Biochemist: Which surface does this minibinder cover? The target is an NB-ARC domain-containing protein from Solanaceae.

Target sequence: MLSDKLEDDIVQGIDDDLEIIVKRLTGSPSNLDIVTVSGMGGIGKTTLARKAYDHLTIRYHFDILAWVTISQEFRGRNVLLEALCCISKQTVSVYDGMDESELADLVQKNLKGRRYLVVVDDIWSRDVWDSMRGIFPNYNNGSRILLTTRETEVAIYVSTCRIIR

Starting binder, 69 residues: MSKKEVLKKINELLKELIDKNKELRFAVEEAEEKGASPELVKKSMEIVKEIKKTIKKLIEAVQELEKLQ

Here is the predicted structure of the unmutated complex.
């Protein structure tokens, strides 16, 4: 009984934040805009990002959606592979033998001319962001990056729009 | 299946349909740029086949929802 009431309140709070994110991701401006969800672990950042990613309005609005999770052992090749597999619906083995430069070219070829949303989940440092930001070209077409991070300083550094949980 | 579960299934099918429709649009755009190779035509026909399957499942889910009214 009581846990059901608390669960309903939590779900309502996430739904309100989801509405804000959806409006921000689908609105102006046309330049590549970075929306960040920040806060301590366990507050539902990944859940909120996943709800946005799976939202029908978001899926309809963006031509291409990709989800990338940043591990503590960040490797640029793995980010490109995760993005490509999301875009192509192929397994990693399709890209065996391609080096990082070839993968980056293929990512950009697939994104060119398309309005895309990339979720970068659990980014943990500014240096990681700086090393990967060049993957995502600005086509001035309303493409978006949605970031989740536990690190407030990362959120401040990368954001054009922050949603703090 | 409960009404809530049927609605969730409908949302999943709609997501799938949106994704497959984009794949078809991309294939048609490639055909316009490079010509409709036999491989591209086959790929497009496979996507259309999958769209048909998804629509059939969606029709069944909406009919199930109607029964729960």
């Amino acid at each position: 009984m009581l846990s059901d009431k608390l669960e309903d309140d939590i779900v309502q709070g996430i739904d309100d934040d989801l509405e804000i994110i959806v409006k921000r991701l689908t609105g102006s401006p046309s330049n590549l805009d970075i929306v960040t969800v920040s806060g301590m672990g366990g507050i539902g950042k990944t859940t909120l990002a996943r709800k946005a990613y799976d939202h029908l309005t978001i899926r309809y609005h963006f031509d291409i959606l990709a989800w990338v999770t940043i591990s503590q052992e960040f490797r640029g090749r793995n980010v490109l592979l995760e993005a490509l597999c999301c875009i192509s619906k192929q397994t990693v083995s399709v890209y065996d033998g391609m080096d990082e430069s070839e993968l980056a070219d293929l990512v950009q070829k697939n994104l060119k001319g398309r309005r895309y949303l990339v979720v970068v989940d659990d980014i943990w440092s500014r240096d990681v962001w700086d090393s990967m930001r060049g993957i995502f070209p600005n086509y001035n077409n309303g493409s978006r990056i949605l970031l989740t991070t536990r690190e407030t300083e990362v959120a401040i550094y990368v954001s054009t729009c922050r949603i703090i949980r | 299946m409960s009404k809530k579960e049927v609605l969730k299934k409908i949302n999943e099918l709609l997501k799938e349909l949106i994704d497959k429709n984009k794949e078809l649009r991309f294939a048609v755009e490639e055909a316009e740029e490079k010509g409709a190779s036999p491989e591209l035509v086959k790929k497009s026909m496979e996507i259309v086949k999958e769209i048909k399957k998804t629509i059939k499942k969606l029709i069944e889910a909406v009919q199930e929802l109607e029964k729960l009214q």

Structural biologist: The binder's first helix lies across a short target helix and neighboring loops and strand, a patch of mixed hydrophobic and charged side chains. All structures and binding effects here are inferred by computation, not observed.

Biochemist: What does Ile18Val/Lys52Arg do to the starting baseline?

Structural biologist: Ile18, on the first helix, rests against target Leu56, Arg59 and Tyr60; Lys52, on the second, has no lasting contact. The variant comes out behind in the prediction, with no reliable placement to show why.

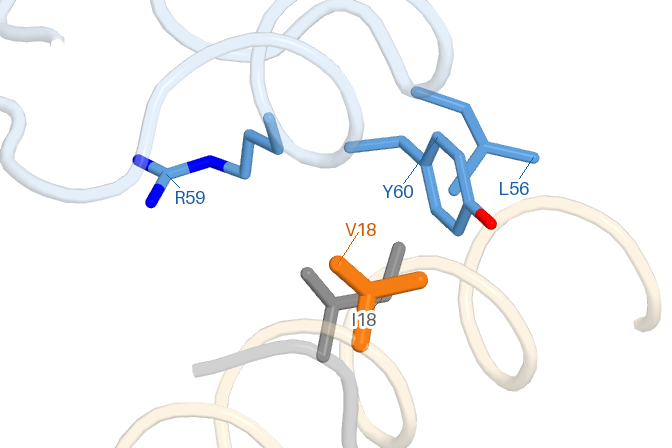
Ile18Val beside target Leu56, Arg59 and Tyr60, with the old side chain gray, the new one orange and target residues blue. Dashes in these pictures mark polar contacts in a single prediction; only those that persist from model to model count as bonds in the text.

Biochemist: And Arg25Lys/Ala27Pro?

Structural biologist: Arg25 forms a salt bridge with target Asp63; Ala27 has no steady partner. Predicted affinity decreases, and the binding geometry is uncertain. Proline may disrupt the first helix, though the two effects cannot be separated.

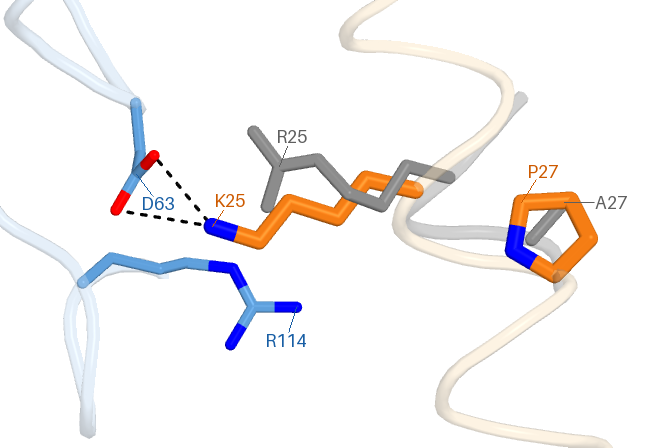
Arg25Lys/Ala27Pro with target Asp63 and Arg114.

Biochemist: What about Leu14Ile/Lys15Arg/Ile18Val?

Structural biologist: All three original residues touch target Leu56, and Lys15 also pairs with target Asp54. Computed binding goes down. Without a dependable model of the complex, no single substitution can be blamed.

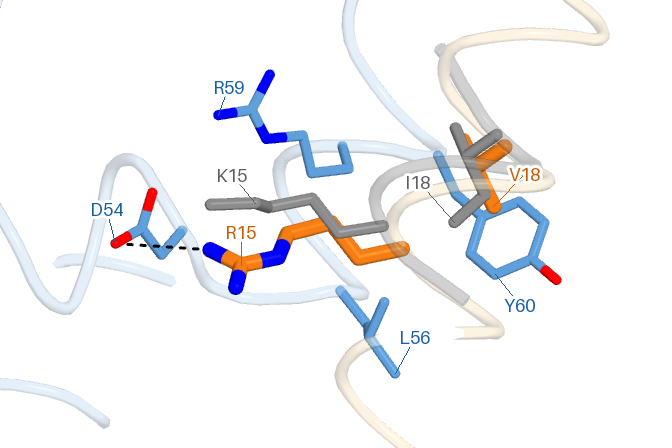
Lys15Arg/Ile18Val with target Asp54, Leu56, Arg59 and Tyr60.

Biochemist: Further along that helix, Asp19Gln/Glu23Gln/Phe26Trp?

Structural biologist: Asp19 pairs with target Arg59, Glu23 grazes target Lys89, and Phe26 lies against target Asp63, Ile64 and Arg114. The modelled interaction gets weaker. Placement is unclear, but a lost charge pair or the bulkier ring could contribute.

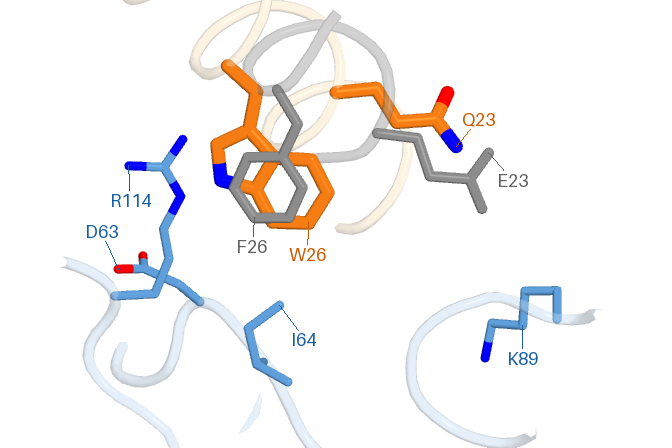
Glu23Gln/Phe26Trp with target Asp63, Ile64, Lys89 and Arg114.

Biochemist: How does Asn11Gln/Lys22Phe/Lys52Arg fare?

Structural biologist: Asn11 touches target Leu56. Lys22 hydrogen-bonds to the target backbone at Arg59 and Phe62, while Lys52 is unengaged. Predicted affinity increases, making this the baseline.

Gln11 keeps the Leu56 contact, and Phe22 trades the hydrogen bonds for packing against target Phe62 and Asp63. Arg52 lies against target Tyr60 and bonds to its backbone. Binder Ile55 and Lys56 also reach Tyr60, and binder Ile59 meets target Leu56, although Lys15 leaves target Arg59. Recruiting the second helix plausibly explains the gain, but Lys52Arg was not enough alongside Ile18Val.

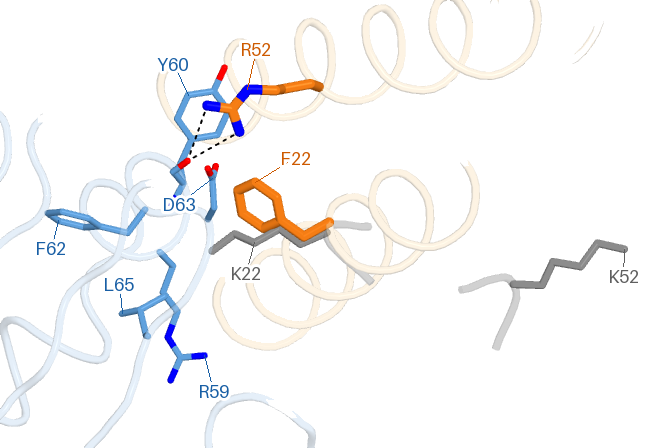
Lys22Phe/Lys52Arg with target Arg59, Tyr60, Phe62, Asp63 and Leu65.

Biochemist: From there, Asp19Glu/Phe22Val/Ile59Trp?

Structural biologist: Asp19 bridges to target Arg59, Phe22 covers target Phe62 and Asp63, and Ile59 touches target Leu56 and Tyr60. The variant comes out far behind in the prediction and cannot be placed reliably. Valine may be too short, or tryptophan too large.

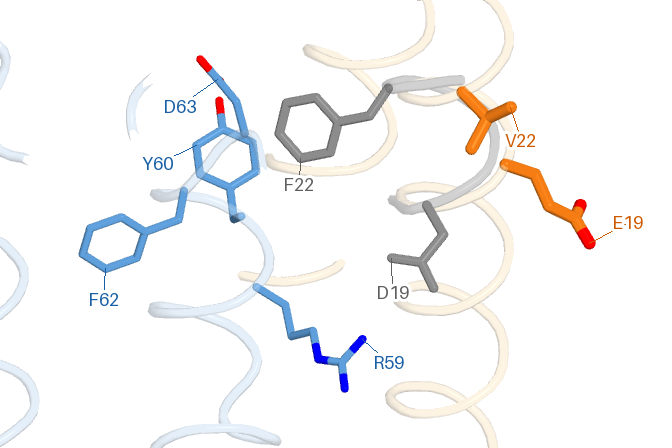
Asp19Glu/Phe22Val laid onto the earlier design's pose, with target Arg59, Tyr60, Phe62 and Asp63.

Biochemist: What happens with Glu29Leu/Ile55Phe/Lys56Gly?

Structural biologist: Glu29 forms a salt bridge with target Arg114; Ile55 and Lys56 contact target Tyr60. Computed binding goes down sharply, leaving the new contacts unknown. Leucine cannot pair charges and glycine tends to destabilize helices, so either might matter.

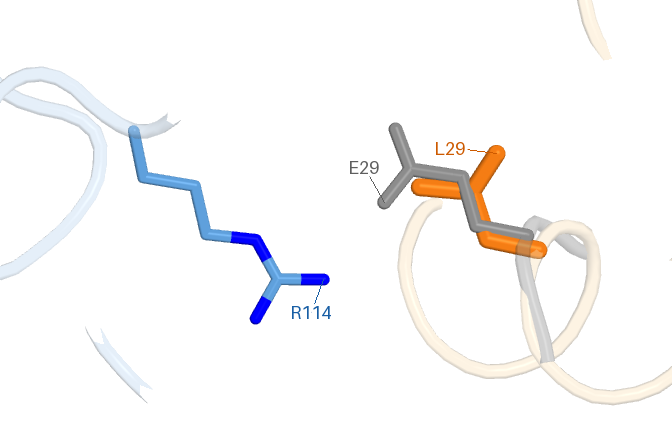
Glu29Leu laid onto the earlier design's pose, with target Arg114.

Biochemist: And Lys8Glu/Lys15Arg?

Structural biologist: Lys8 has no stable contact; Lys15 touches target Asp54 and bonds to its backbone. This pair is expected to enhance affinity and joins the baseline. Arg15 keeps those contacts and also reaches target Arg59, perhaps thanks to its broad guanidinium group. Glu8 remains unengaged, though its charge could contribute.

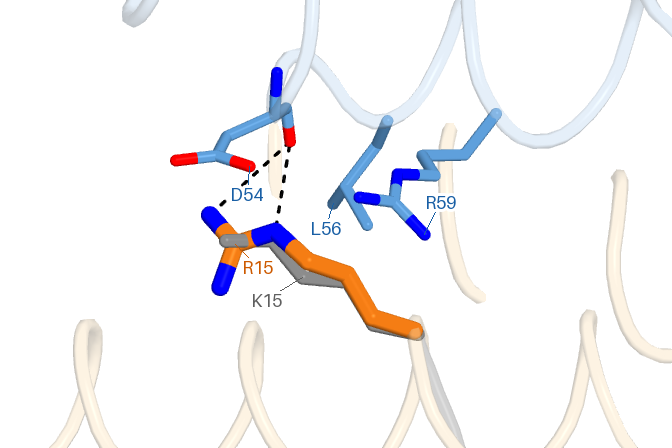
Lys15Arg with target Asp54, Leu56 and Arg59.

Biochemist: What of Leu14Ile/Ile18Val/Phe22Lys?

Structural biologist: Leu14 meets target Leu56, Ile18 target Arg59 and Tyr60, and Phe22 target Phe62 and Asp63. The modelled interaction gets much weaker. No trustworthy arrangement emerges, so contacts cannot explain it.

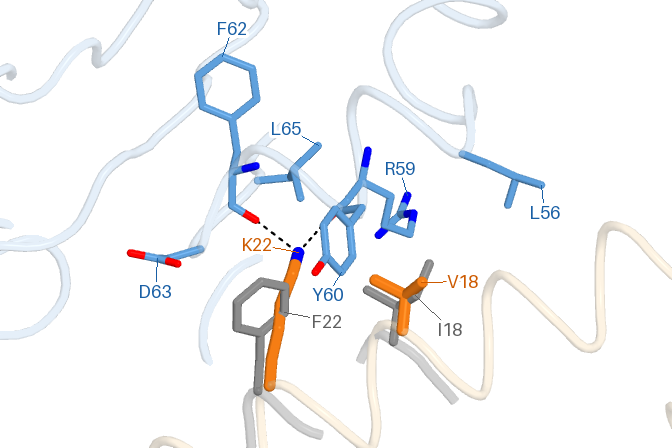
Ile18Val/Phe22Lys with target Leu56, Arg59, Tyr60, Phe62, Asp63 and Leu65.

Biochemist: And Ile18Val/Phe22Lys/Leu40Ile?

Structural biologist: Ile18 and Phe22 start with those same contacts; Leu40, on the second helix, has no steady ones. This variant comes out ahead in the prediction and becomes the baseline.

Lys22 regains its hydrogen bonds to the target backbone at Arg59 and Phe62, whose carbonyls should suit its amino group. Val18 touches only target Arg59, while Arg15 adds a contact with target Leu56 and Arg52 another hydrogen bond to target Tyr60. These gains may explain the result, but not the gulf from the preceding variant, which differs only at binder positions 14 and 40.

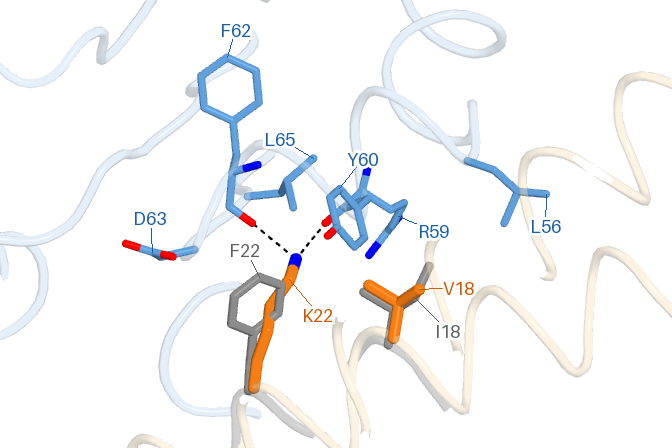
Ile18Val/Phe22Lys with target Leu56, Arg59, Tyr60, Phe62, Asp63 and Leu65.

Biochemist: How about Lys22Glu/Arg52Ile/Lys56Phe?

Structural biologist: Lys22 and Arg52 both bond to the target backbone, and Lys56 leans on target Tyr60. Predicted affinity decreases greatly. The geometry is unresolved, but neither glutamate nor isoleucine has a side chain to donate those bonds, a likely cost.

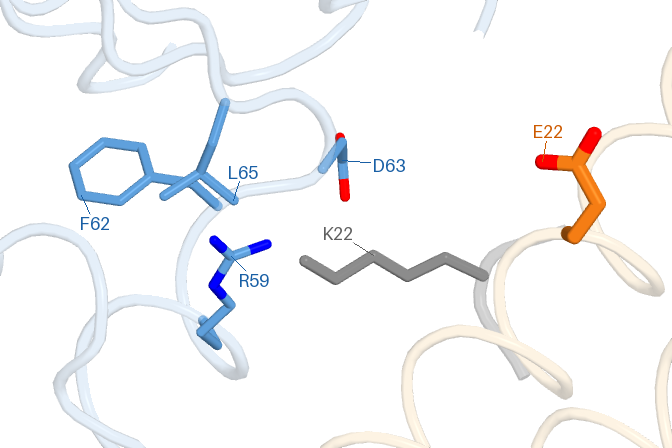
Lys22Glu laid onto the earlier design's pose, with target Arg59, Phe62, Asp63 and Leu65.

Biochemist: What does Arg15Met/Val18Gln/Lys56Asp do?

Structural biologist: Arg15 spans target Asp54, Leu56 and Arg59; Val18 touches target Arg59, and Lys56 target Tyr60. The combination is expected to reduce affinity substantially, with no settled binding mode. Losing arginine's hydrogen bond or putting a polar group at position 18 could be responsible.

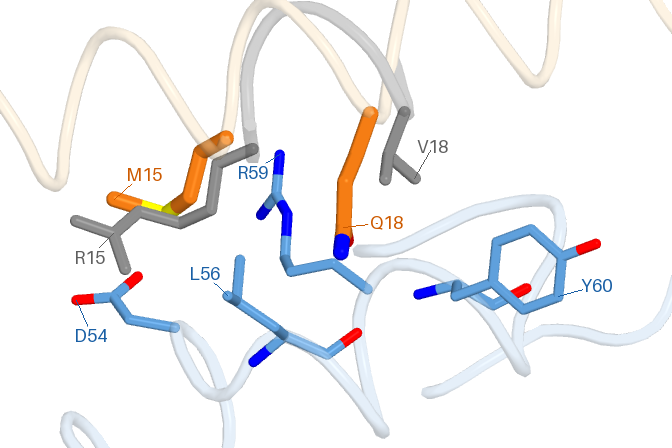
Arg15Met/Val18Gln with target Asp54, Leu56, Arg59 and Tyr60.

Biochemist: And Arg15Lys/Lys22Leu/Phe26Tyr?

Structural biologist: Arg15 and Lys22 bond to the target backbone, while Phe26 covers target Asp63, Ile64 and Arg114. Computed binding goes down steeply. Lys15 only brushes target Asp54 and Leu56, Leu22 merely touches target Asp63, and Arg52 loses one bond to target Tyr60. Tyr26 gains a hydrogen bond to the Asp63 backbone, apparently too little compensation.

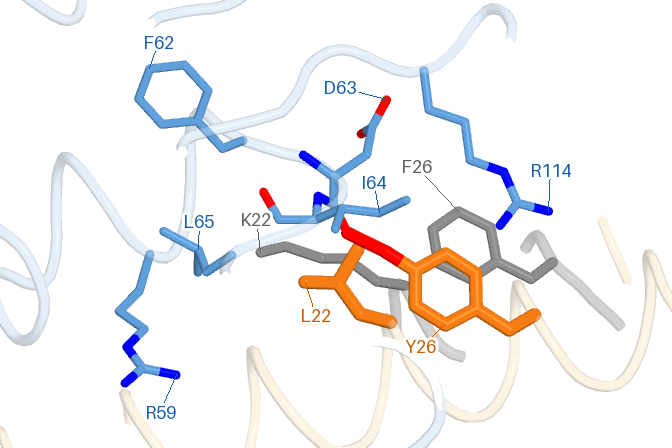
Lys22Leu/Phe26Tyr with target Arg59, Phe62, Asp63, Ile64, Leu65 and Arg114.

Biochemist: What about Leu14Ile/Phe26Leu/Ile55Val?

Structural biologist: Leu14 contacts target Leu56, Phe26 the patch around target Ile64, and Ile55 target Tyr60. The variant lands far behind in the prediction, without a credible placement. Smaller side chains at 26 and 55 may leave gaps.

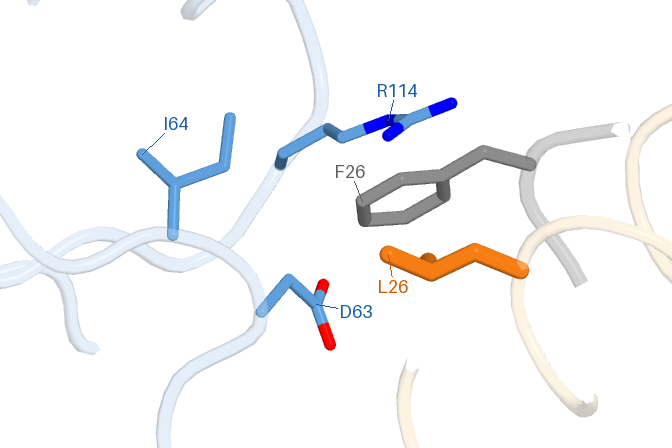
Phe26Leu with target Asp63, Ile64 and Arg114.

Biochemist: How does Gln11Met/Leu14Gln compare?

Structural biologist: Both original residues sit against target Leu56. The modelled interaction gets far weaker, and its structure is uncertain. Polar glutamine at 14 may be a poor partner for that leucine, though Met11 could also matter.

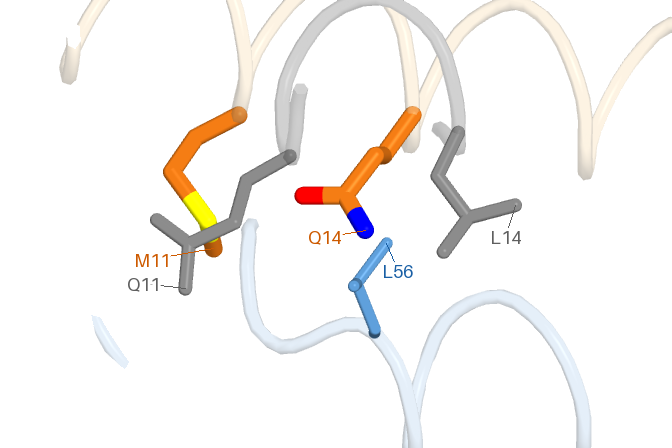
Gln11Met/Leu14Gln with target Leu56.

Biochemist: And Leu14Ile/Asp19Glu?

Structural biologist: Leu14 touches target Leu56, and Asp19 pairs with target Arg59. Predicted affinity is essentially unchanged, so the baseline stays. Ile14 and Glu19 preserve both contacts, presumably because the chemistry is conserved. That cautions against blaming either alone for earlier losses.

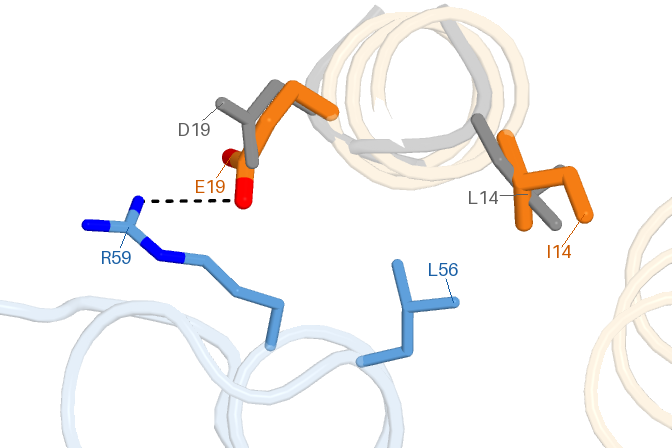
Leu14Ile/Asp19Glu with target Leu56 and Arg59.

Biochemist: What happens with Lys22Glu/Arg25Leu?

Structural biologist: Lys22 bonds to the target backbone beside Asp63, the target residue that Arg25 pairs with. Computed binding goes down markedly. No clear arrangement emerges, but replacing two positive charges with one negative charge near an aspartate is probably unfavorable.

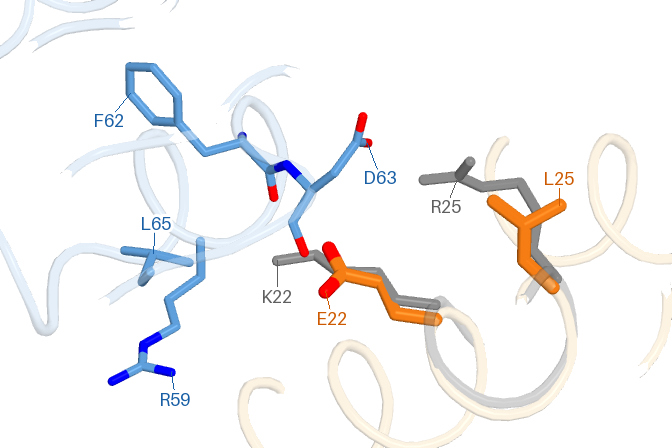
Lys22Glu/Arg25Leu laid onto the earlier design's pose, with target Arg59, Phe62, Asp63 and Leu65.

Biochemist: And Leu14Ile/Arg15Gln/Glu29Lys?

Structural biologist: Leu14 meets target Leu56, Arg15 bonds to the backbone of target Asp54, and Glu29 pairs with target Arg114. Predicted affinity decreases greatly. Ile14 keeps its contact, but Gln15 touches only target Arg59 and Lys29 finds no steady partner. Val18 and Asp19 also lose target Arg59, and Phe26 loses target Ile64. The shorter side chain at 15 and reversed charge at 29 may together loosen the first helix's hold.

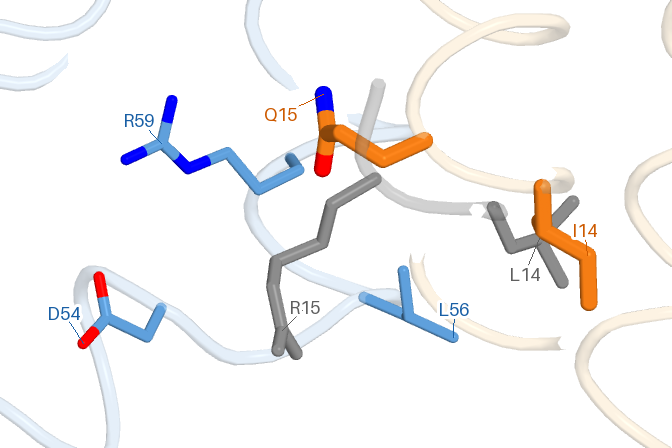
Leu14Ile/Arg15Gln with target Asp54, Leu56 and Arg59.

Biochemist: Which design leads overall?

Structural biologist: The one carrying Lys8Glu/Asn11Gln/Lys15Arg/Ile18Val/Leu40Ile/Lys52Arg, with position 22 back to lysine. It comes out far ahead of the start in the prediction, with a confidently modelled interface.

Final sequence: MSKKEVLEKIQELLRELVDKNKELRFAVEEAEEKGASPEIVKKSMEIVKEIRKTIKKLIEAVQELEKLQ

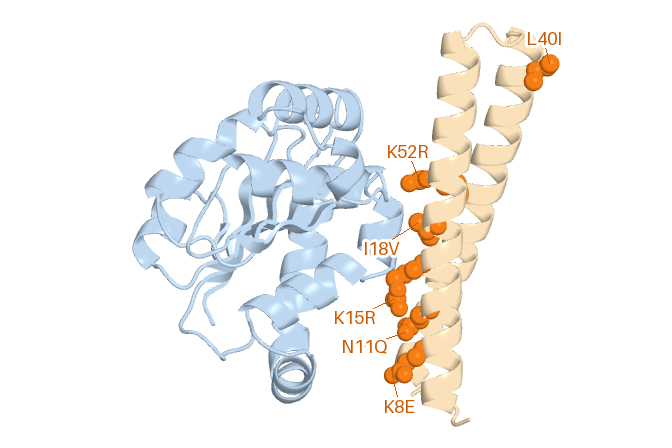
The whole final complex, with the target pale blue, the binder pale orange and side chains that differ from the start as orange spheres.

Biochemist: So what does this target want from a binder?

Structural biologist: The predictions favor long hydrogen-bond donors that reach the target backbone: Arg15, Lys22 and Arg52, although phenylalanine at 22 also appears in improved designs. They favor Gln11 and leucine or isoleucine at 14 against target Leu56, an aliphatic residue at 18, Phe26 over target Ile64, and second-helix Ile55, Lys56 and Ile59 around target Tyr60. Complementary charges complete the interface: an acid at 19 for target Arg59, Arg25 for target Asp63 and Glu29 for target Arg114.

They disfavor reversed charges at 22 or 29, glutamine at 14 or 18, and proline or glycine within the helices. Since every variant combines substitutions, each of these preferences remains an inference.